Editing a nanobody against the bacterial ATP synthase epsilon chain

The target is the epsilon chain of a bacterial ATP synthase: MTDRFLLSVLTPDTKIFDGSVDHVAVSGDQGEFGVLPGHYPYITAVRPGALSLETKDGKQVWAVGPGFAQVAAEKVSIVVSSCRPVADIDVEASKQALAQAEKVLLDASPGDSEYADAEIEAAIALGEIVAAERLQG

The starting design is a nanobody: EVQLVESGGGLVQTGGSLRLSCTASGSILSFLIMGWYRQVPGTQYELVAGITKSGGTFYEDSVKGRFTISRDNAKNTLYLQMNSLKPEDTGMYYCAGVSTRTEDLSWGQGTQVTVSS

Predicted structure:
């Protein structure tokens, strides 16, 4: 029996996960990191990519957009702009979305709302691509 | 590199209100997601509220209905309106953001909120 800690994962729409896990891994400022029970508290950015977690019932993998992770001794809280099950991702659609968003970023001015929307769309699409490819690798 | 500076903290009685400000040294639109964290004395950091660049908001359960996160893009400022304050809201409040370009975390130096009985 392994040690467990609490994990909370939120998006603006809903709480995606709230429960005990053995392990969670997500991309941070310094690359991917795993969280184990008993770590000292810290806060870091979440980069677009895979969020994987393990419970006694198995592994789950999600694609996440940018966000924050707060790590405490007995709880990890993750807040992300988007969170989709990897199984729901069509990688080719995500690649097309990324290419379209990058085209908008090239053509629009950084102060425009369409530029801001394209930045979010690009980050979400990148997270989907990375997460789907991580699962296959 | 965009710097974040918090202000608006202070001493307030239970039931009172404060509005915290987080002013960016550049465009606040340089962040994909921003948020407020607090460190309660003797505990770990706690997420309070967050806002995405597109306007979606999220709140920790303990502050829902009492706190409102918002931003003013023209002033490059993120706000936290805190109402119905309780002694357990006491702590150092930090503004944080994830950069659009580097996706690195930007983190301010904090502003103290003290709620007396």
């Amino acid at each position: 029996m392994t040690d467990r800690f609490l994990l909370s994962v939120l998006t603006p729409d809903t709480k995606i996960f709230d429960g005990s896990v053995d392990h969670v891994a997500v991309s941070g400022d310094q690359g991917e990191f795993g969280v184990l029970p008993g770590h000292y508290p810290y806060i870091t950015a979440v980069r677009p990519g895979a969020l994987s977690l393990e419970t006694k019932d198995g592994k789950q993998v999600w694609a996440v957009g940018p966000g924050f992770a707060q790590v405490a001794a007995e709880k990890v809280s993750i807040v992300v702009s988007s969170c989709r099950p990897v199984a729901d991702i069509d990688v080719e659609a995500s690649k097309q979305a990324l290419a379209q968003a990058e085209k908008v970023l090239l053509d629009a001015s950084p102060g425009d709302s369409e530029y801001a929307d394209a930045e979010i769309e690009a980050a979400i699409a990148l997270g989907e691509i990375v997460a789907a490819e991580r699962l296959q690798g | 590199e965009v710097q974040l500076v918090e202000s608006g903290g202070g001493l307030v009685q239970t039931g009172g209100s404060l509005r915290l400000s987080c002013t960016a040294s550049g465009s606040i639109l340089s962040f994909l997601i921003m948020g407020w964290y607090r460190q309660v004395p003797g505990t770990q950091y706690e997420l309070v509220a967050g806002i995405t660049k597109s306007g979606g908001t999220f709140y920790e359960d303990s502050v829902k209905g009492r706190f409102t996160i918002s931003r003013d893009n023209a002033k490059n400022t993120l706000y936290l309106q805190m109402n119905s304050l309780k002694p357990e809201d006491t702590g150092m409040y930090y503004c944080a953001g994830v950069s659009t370009r580097t996706e690195d975390l930007s983190w301010g130096q904090g502003t103290q909120v003290t709620v007396s009985s």

Every structure here is a model, and every effect on binding is predicted from those models rather than measured. Numbering runs sequentially along each chain and follows no antibody scheme.

The binder lies across the target's strands, with its Ile33, Tyr37, Ala96, Val98 and Leu105 gathered around target Phe68. Its CDR1 and CDR2 loops reach a helix carrying target Glu119 and Ile120, while CDR3 meets a loop at target Arg47. Each mutant is built on the best design so far, called the template, and compared with it.

Leu32→Tyr edits a CDR1 residue that rests against target Pro66, Glu119 and Ile120. Against the target, this makes for a better predicted binder. Tyrosine keeps those contacts and extends to target Ala123, so the gain probably comes from the ring covering more of the helix. Tyr32 enters the template.

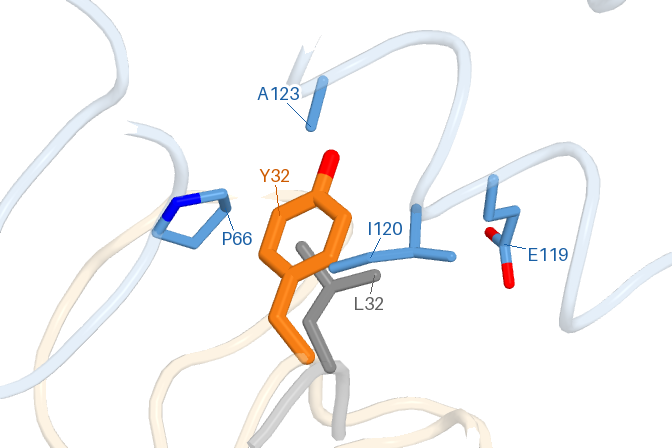
Leu32→Tyr, with the old side chain in gray, the new one in orange, and target Pro66, Glu119, Ile120 and Ala123 in blue. Throughout, dashed lines are the polar contacts of just the one model drawn; the description keeps to bonds found in a majority of the models.

Leu105→Lys changes a CDR3 residue lying on target Ile43, Thr44 and Phe68. The way I read the prediction, this is a loss for binding. Lysine leaves that patch for a salt bridge with target Asp29, the pose shifts, and binder Tyr45 loses its backbone hydrogen bond to target Gln70. The new charge pairing apparently cannot replace the hydrophobic packing. The template keeps Leu105.

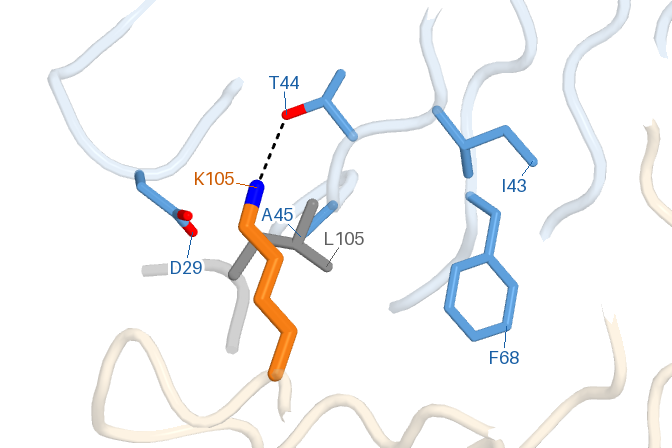
Leu105→Lys beside target Asp29, Ile43, Thr44, Ala45 and Phe68.

Ser54→Arg replaces a CDR2 serine that only grazes target Asp117 and Ile120. Introducing it raises the binder's predicted affinity. Arginine lies along target Ile120 and forms a salt bridge with Glu121, although binder Tyr32 and Lys53 give up some packing on the helix. A long stem with a positive tip seems well matched to a hydrophobic residue flanked by acids. Arg54 is carried forward.

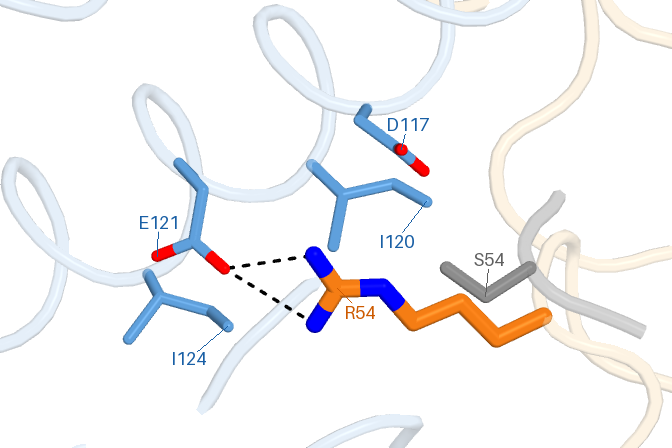
Ser54→Arg beside target Asp117, Ile120, Glu121 and Ile124.

Leu105→Phe puts a ring where leucine meets target Ile43, Thr44 and Phe68. In the model, this makes for a worse binder. Phenylalanine still touches Ile43 and Phe68 but misses Thr44, and farther away binder Gln44 and Lys53 lose contact with target Ala72 and Ile120, respectively. The patch appears to select for shape as well as hydrophobicity. The template is unchanged.

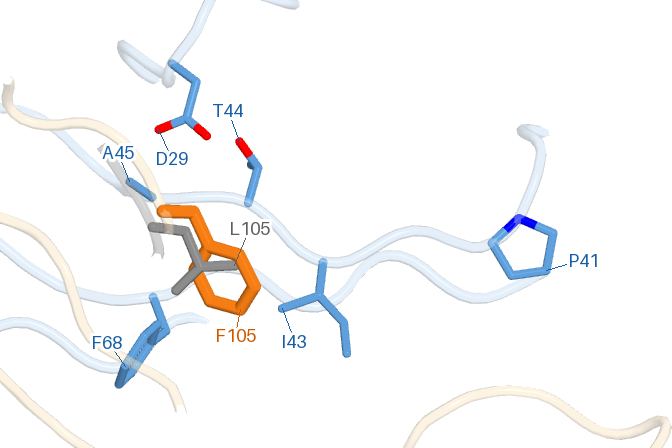
Leu105→Phe among target Pro41, Ile43, Thr44, Ala45 and Phe68.

Thr100→His edits a CDR3 residue that sits against target Glu119 and hydrogen bonds to it. As I see it, this is a large loss for predicted binding. Histidine retains both the bond and the packing, so the contacts do not explain the drop. A poorer fit for the larger ring is only a guess. Thr100 stays.

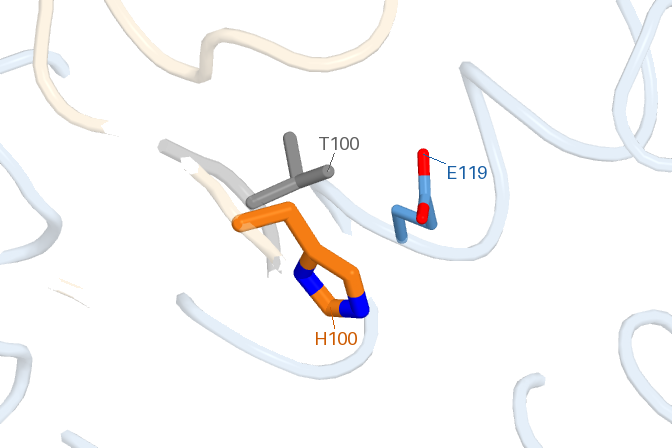
Thr100→His next to target Glu119.

Arg54→Asn exchanges the side chain that covers target Ile120 and pairs with Glu121. Introducing asparagine lowers the computed affinity. The mutant still touches Ile120 but has no salt bridge here, which suggests that arginine's charge and reach account for much of its value. The template keeps Arg54.

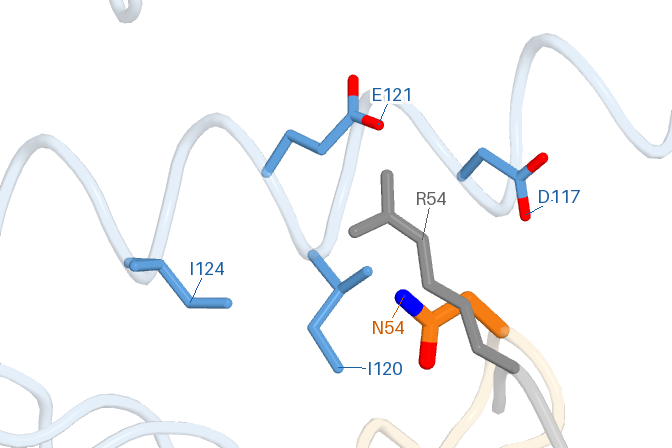
Arg54→Asn with target Asp117, Ile120, Glu121 and Ile124.

Thr100→Tyr replaces the threonine hydrogen bonded to target Glu119. Against the target, this is expected to make a far worse binder. Tyrosine leans on target Glu119 and Ala123, but the hydrogen bond is gone. Since histidine keeps that bond and also fares badly, ring bulk is the likelier shared cause. The mutant is set aside.

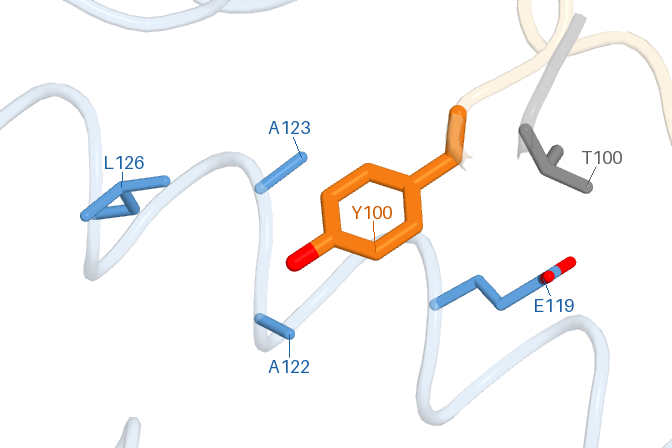
Thr100→Tyr beside target Glu119, Ala122, Ala123 and Leu126.

Ile33→Asp changes a CDR1 residue seated on target Gly67 and Phe68. I read the prediction as a large loss for binding. The mutant cannot be placed reliably on the target, so its contacts are unknown. Plausibly, a carboxylate pays heavily for shedding water against this nonpolar strand surface and offers none of isoleucine's packing. Ile33 stays.

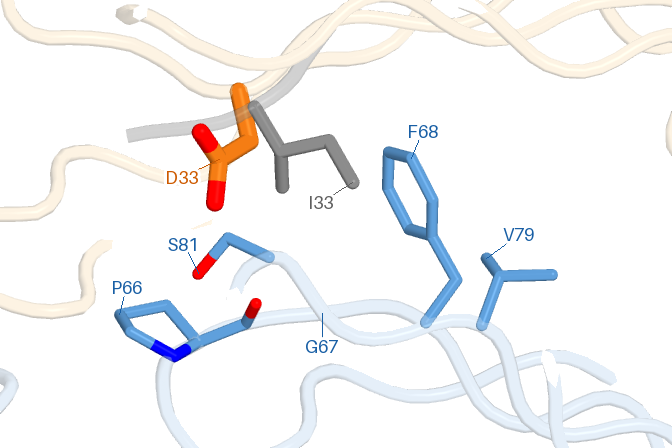
Ile33→Asp, with the mutant laid onto the template's pose, near target Pro66, Gly67, Phe68, Val79 and Ser81.

Gly35→Arg adds a side chain at the end of CDR1, where glycine just brushes target Phe68. Introducing it sharply lowers the predicted affinity. Again the model settles on no trustworthy arrangement. The position faces the hydrophobic center of the interface, where there is probably little room for a long, charged residue. The template keeps Gly35.

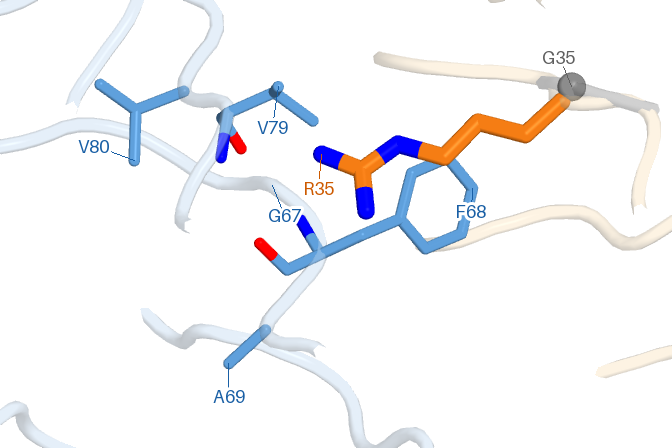
Gly35→Arg, with the mutant laid onto the template's pose, near target Gly67, Phe68, Ala69, Val79 and Val80.

Lys53→Val edits a CDR2 residue that touches target Ala116 and Ile120 and forms a salt bridge with Glu119. This makes for an essentially unchanged binder in the model. Valine keeps only the Ile120 contact, while binder Leu29 now meets target Ala116 and binder Tyr32 regains target Ile120. Either that packing compensates or this salt bridge contributes little. With no clear gain, Lys53 stays.

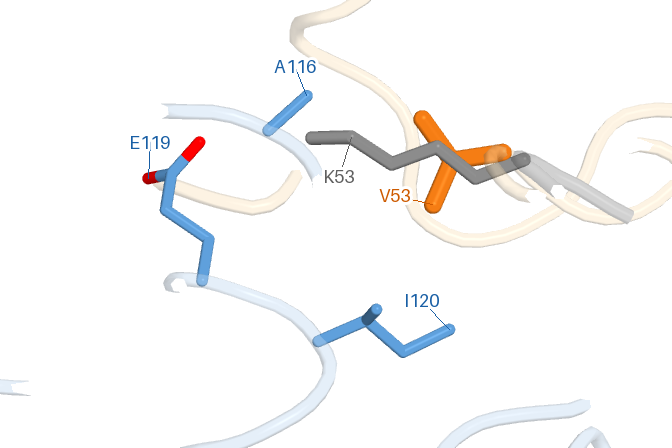
Lys53→Val beside target Ala116, Glu119 and Ile120.

Gly35→Thr places a small, branched side chain where glycine lightly touches target Phe68. To my eye, the computed result is a loss for binding. Threonine does settle against Phe68, but binder Leu47 loses a backbone hydrogen bond to target Gln70, and binder Lys53 comes off target Ile120. Even modest bulk here may prop the two surfaces apart. The edit is dropped.

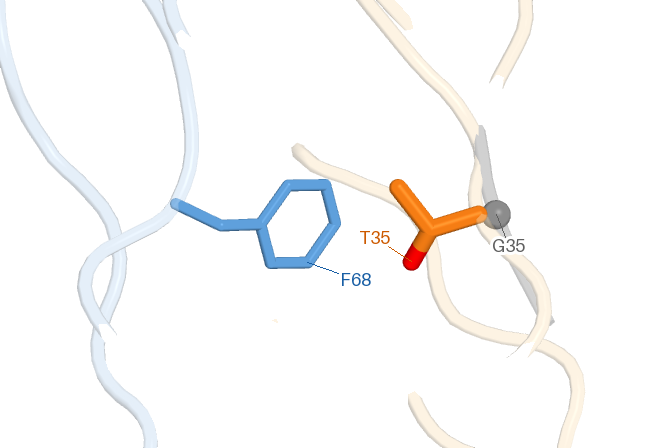
Gly35→Thr next to target Phe68.

Arg54→Trp substitutes an aromatic residue for the arginine spanning target Ile120 and Glu121. Introducing it greatly lowers the expected affinity. Tryptophan contacts target Ser81 and Ile120 but cannot form the salt bridge. As with asparagine, the missing charge probably matters, and fitting a rigid indole may carry a further cost. Arg54 remains.

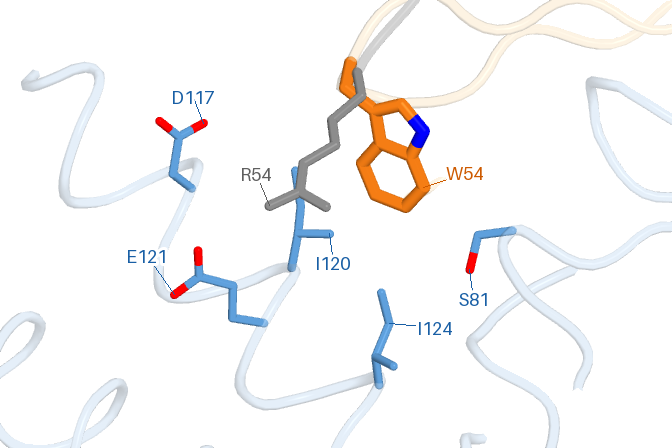
Arg54→Trp among target Ser81, Asp117, Ile120, Glu121 and Ile124.

Thr100→Asn puts an amide where threonine packs against target Glu119 and hydrogen bonds to it. This makes for a worse predicted binder. Asparagine preserves the bond but loses the packing. The penalty is smaller than for either ring, consistent with a site that prefers a compact residue and fits threonine most closely. The template keeps Thr100.

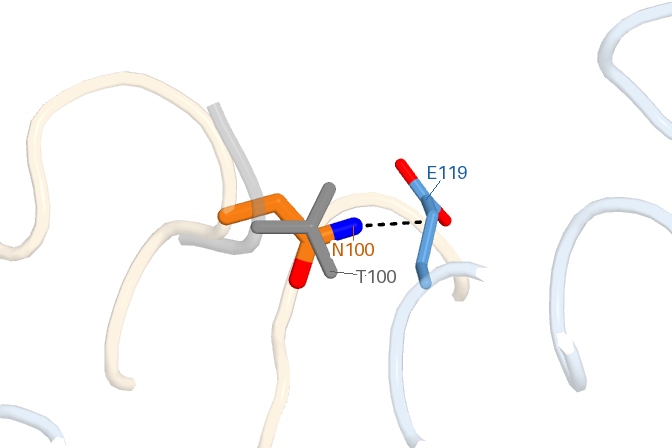
Thr100→Asn next to target Glu119.

Glu103→Ile changes a CDR3 residue that, in the template, lies against target Arg47 and forms a salt bridge with it. The way I see it, this is a non-event for modelled binding. Isoleucine rests on target Arg47 and Pro48. Hydrogen bonds also appear from binder Tyr32 to the backbone of target Glu119, and from the backbone of binder Thr102 to target Arg47. These additions may offset the lost charge pair. Glu103 stays.

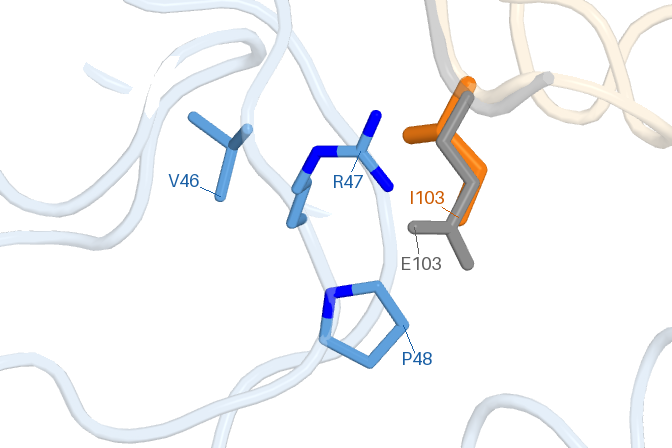
Glu103→Ile beside target Val46, Arg47 and Pro48.

Leu105→Ile moves the branch point of the side chain covering target Ile43, Thr44 and Phe68. Introducing it raises the predicted affinity. Isoleucine holds those contacts and adds target Ala45, though binder Leu47 loses its backbone hydrogen bond to target Gln70. Branching nearer the backbone seems to suit this strand surface better than leucine, lysine or phenylalanine does. Ile105 joins the template.

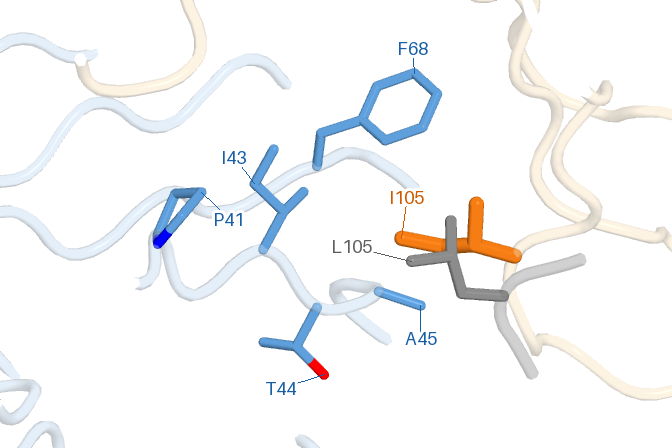
Leu105→Ile among target Pro41, Ile43, Thr44, Ala45 and Phe68.

Phe58→Tyr adds a hydroxyl to the CDR2 ring that sits on target Pro12 and Val79. Against the target, the predicted binder is about as good as before. Tyrosine keeps Val79 and trades Pro12 for target Leu10, apparently an even exchange of nonpolar contacts. The template keeps Phe58.

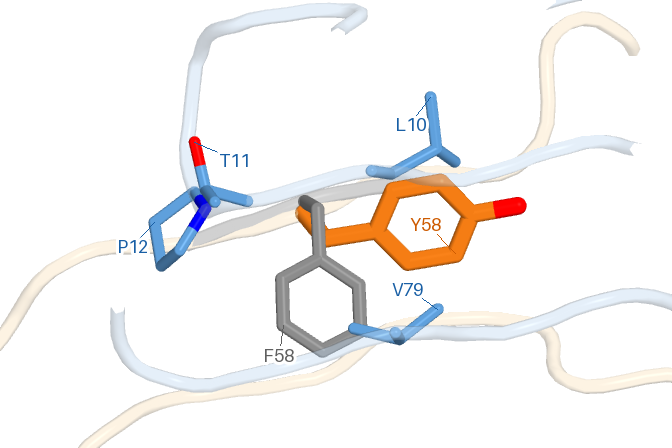
Phe58→Tyr beside target Leu10, Thr11, Pro12 and Val79.

Leu29→Phe edits a CDR1 residue in only glancing contact with target Glu119. I take this as a large loss for predicted binding. Phenylalanine finds no consistent contact with the target, and the pose shifts. Binder Tyr32 loses its packing on target Glu119, binder Thr100 loses its hydrogen bond to the same residue, and binder Thr52 leaves target Pro12. Leucine may support the shape of CDR1 and so position the residues that do touch. Leu29 stays.

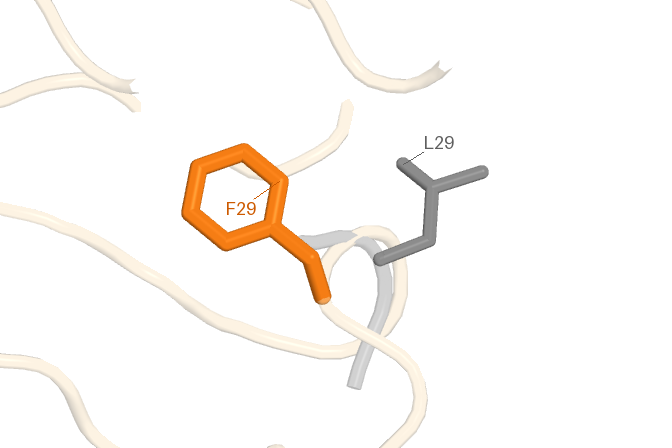
Leu29→Phe, with the template laid onto the mutant's pose and no target residue close enough to be drawn.

The best design overall carries Leu32→Tyr, Ser54→Arg and Leu105→Ile: EVQLVESGGGLVQTGGSLRLSCTASGSILSFYIMGWYRQVPGTQYELVAGITKRGGTFYEDSVKGRFTISRDNAKNTLYLQMNSLKPEDTGMYYCAGVSTRTEDISWGQGTQVTVSS

It is predicted to bind far better than the starting design, and its interface is modelled with confidence.

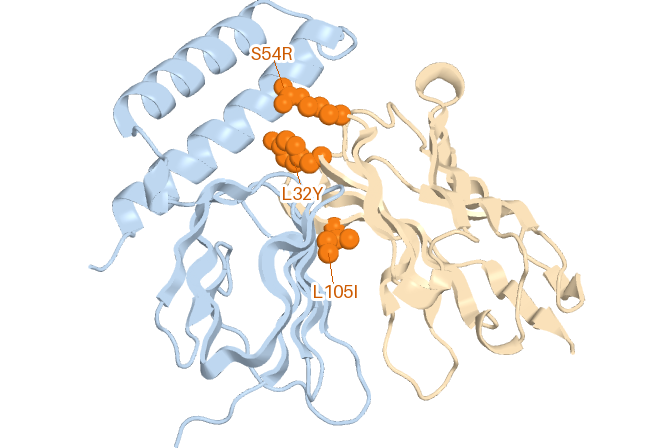
The whole final complex, with the target in pale blue, the binder in pale orange and the side chains that differ from the start as orange spheres.

The predictions favor a close hydrophobic fit over the target's strands, centered on its Ile43, Ala45 and Phe68. Binder Ile33, Tyr37, Ala96, Val98, Ile105 and Trp107 supply that surface, although of these only positions 33 and 105 are tested. Isoleucine is the best residue tried at both, and neighboring position 35 does best as glycine. Charge is disfavored at each of these three sites.

Along the target's acidic helix, the predictions favor a binder with tyrosine at 32 to reach target Ala123, a long, positive arginine at 54 to cover target Ile120 and pair with Asp117 and Glu121, and a compact threonine at 100 to hydrogen bond to target Glu119. Salt bridges are not equally valuable, since those from binder positions 53 and 103 can be traded for other contacts with little predicted change. Binder position 58 accepts either phenylalanine or tyrosine. The edits to avoid in the binder are those that put charge on the hydrophobic patch, add bulk at 35, remove the positive charge at 54, or place rings at 29, 100 or 105.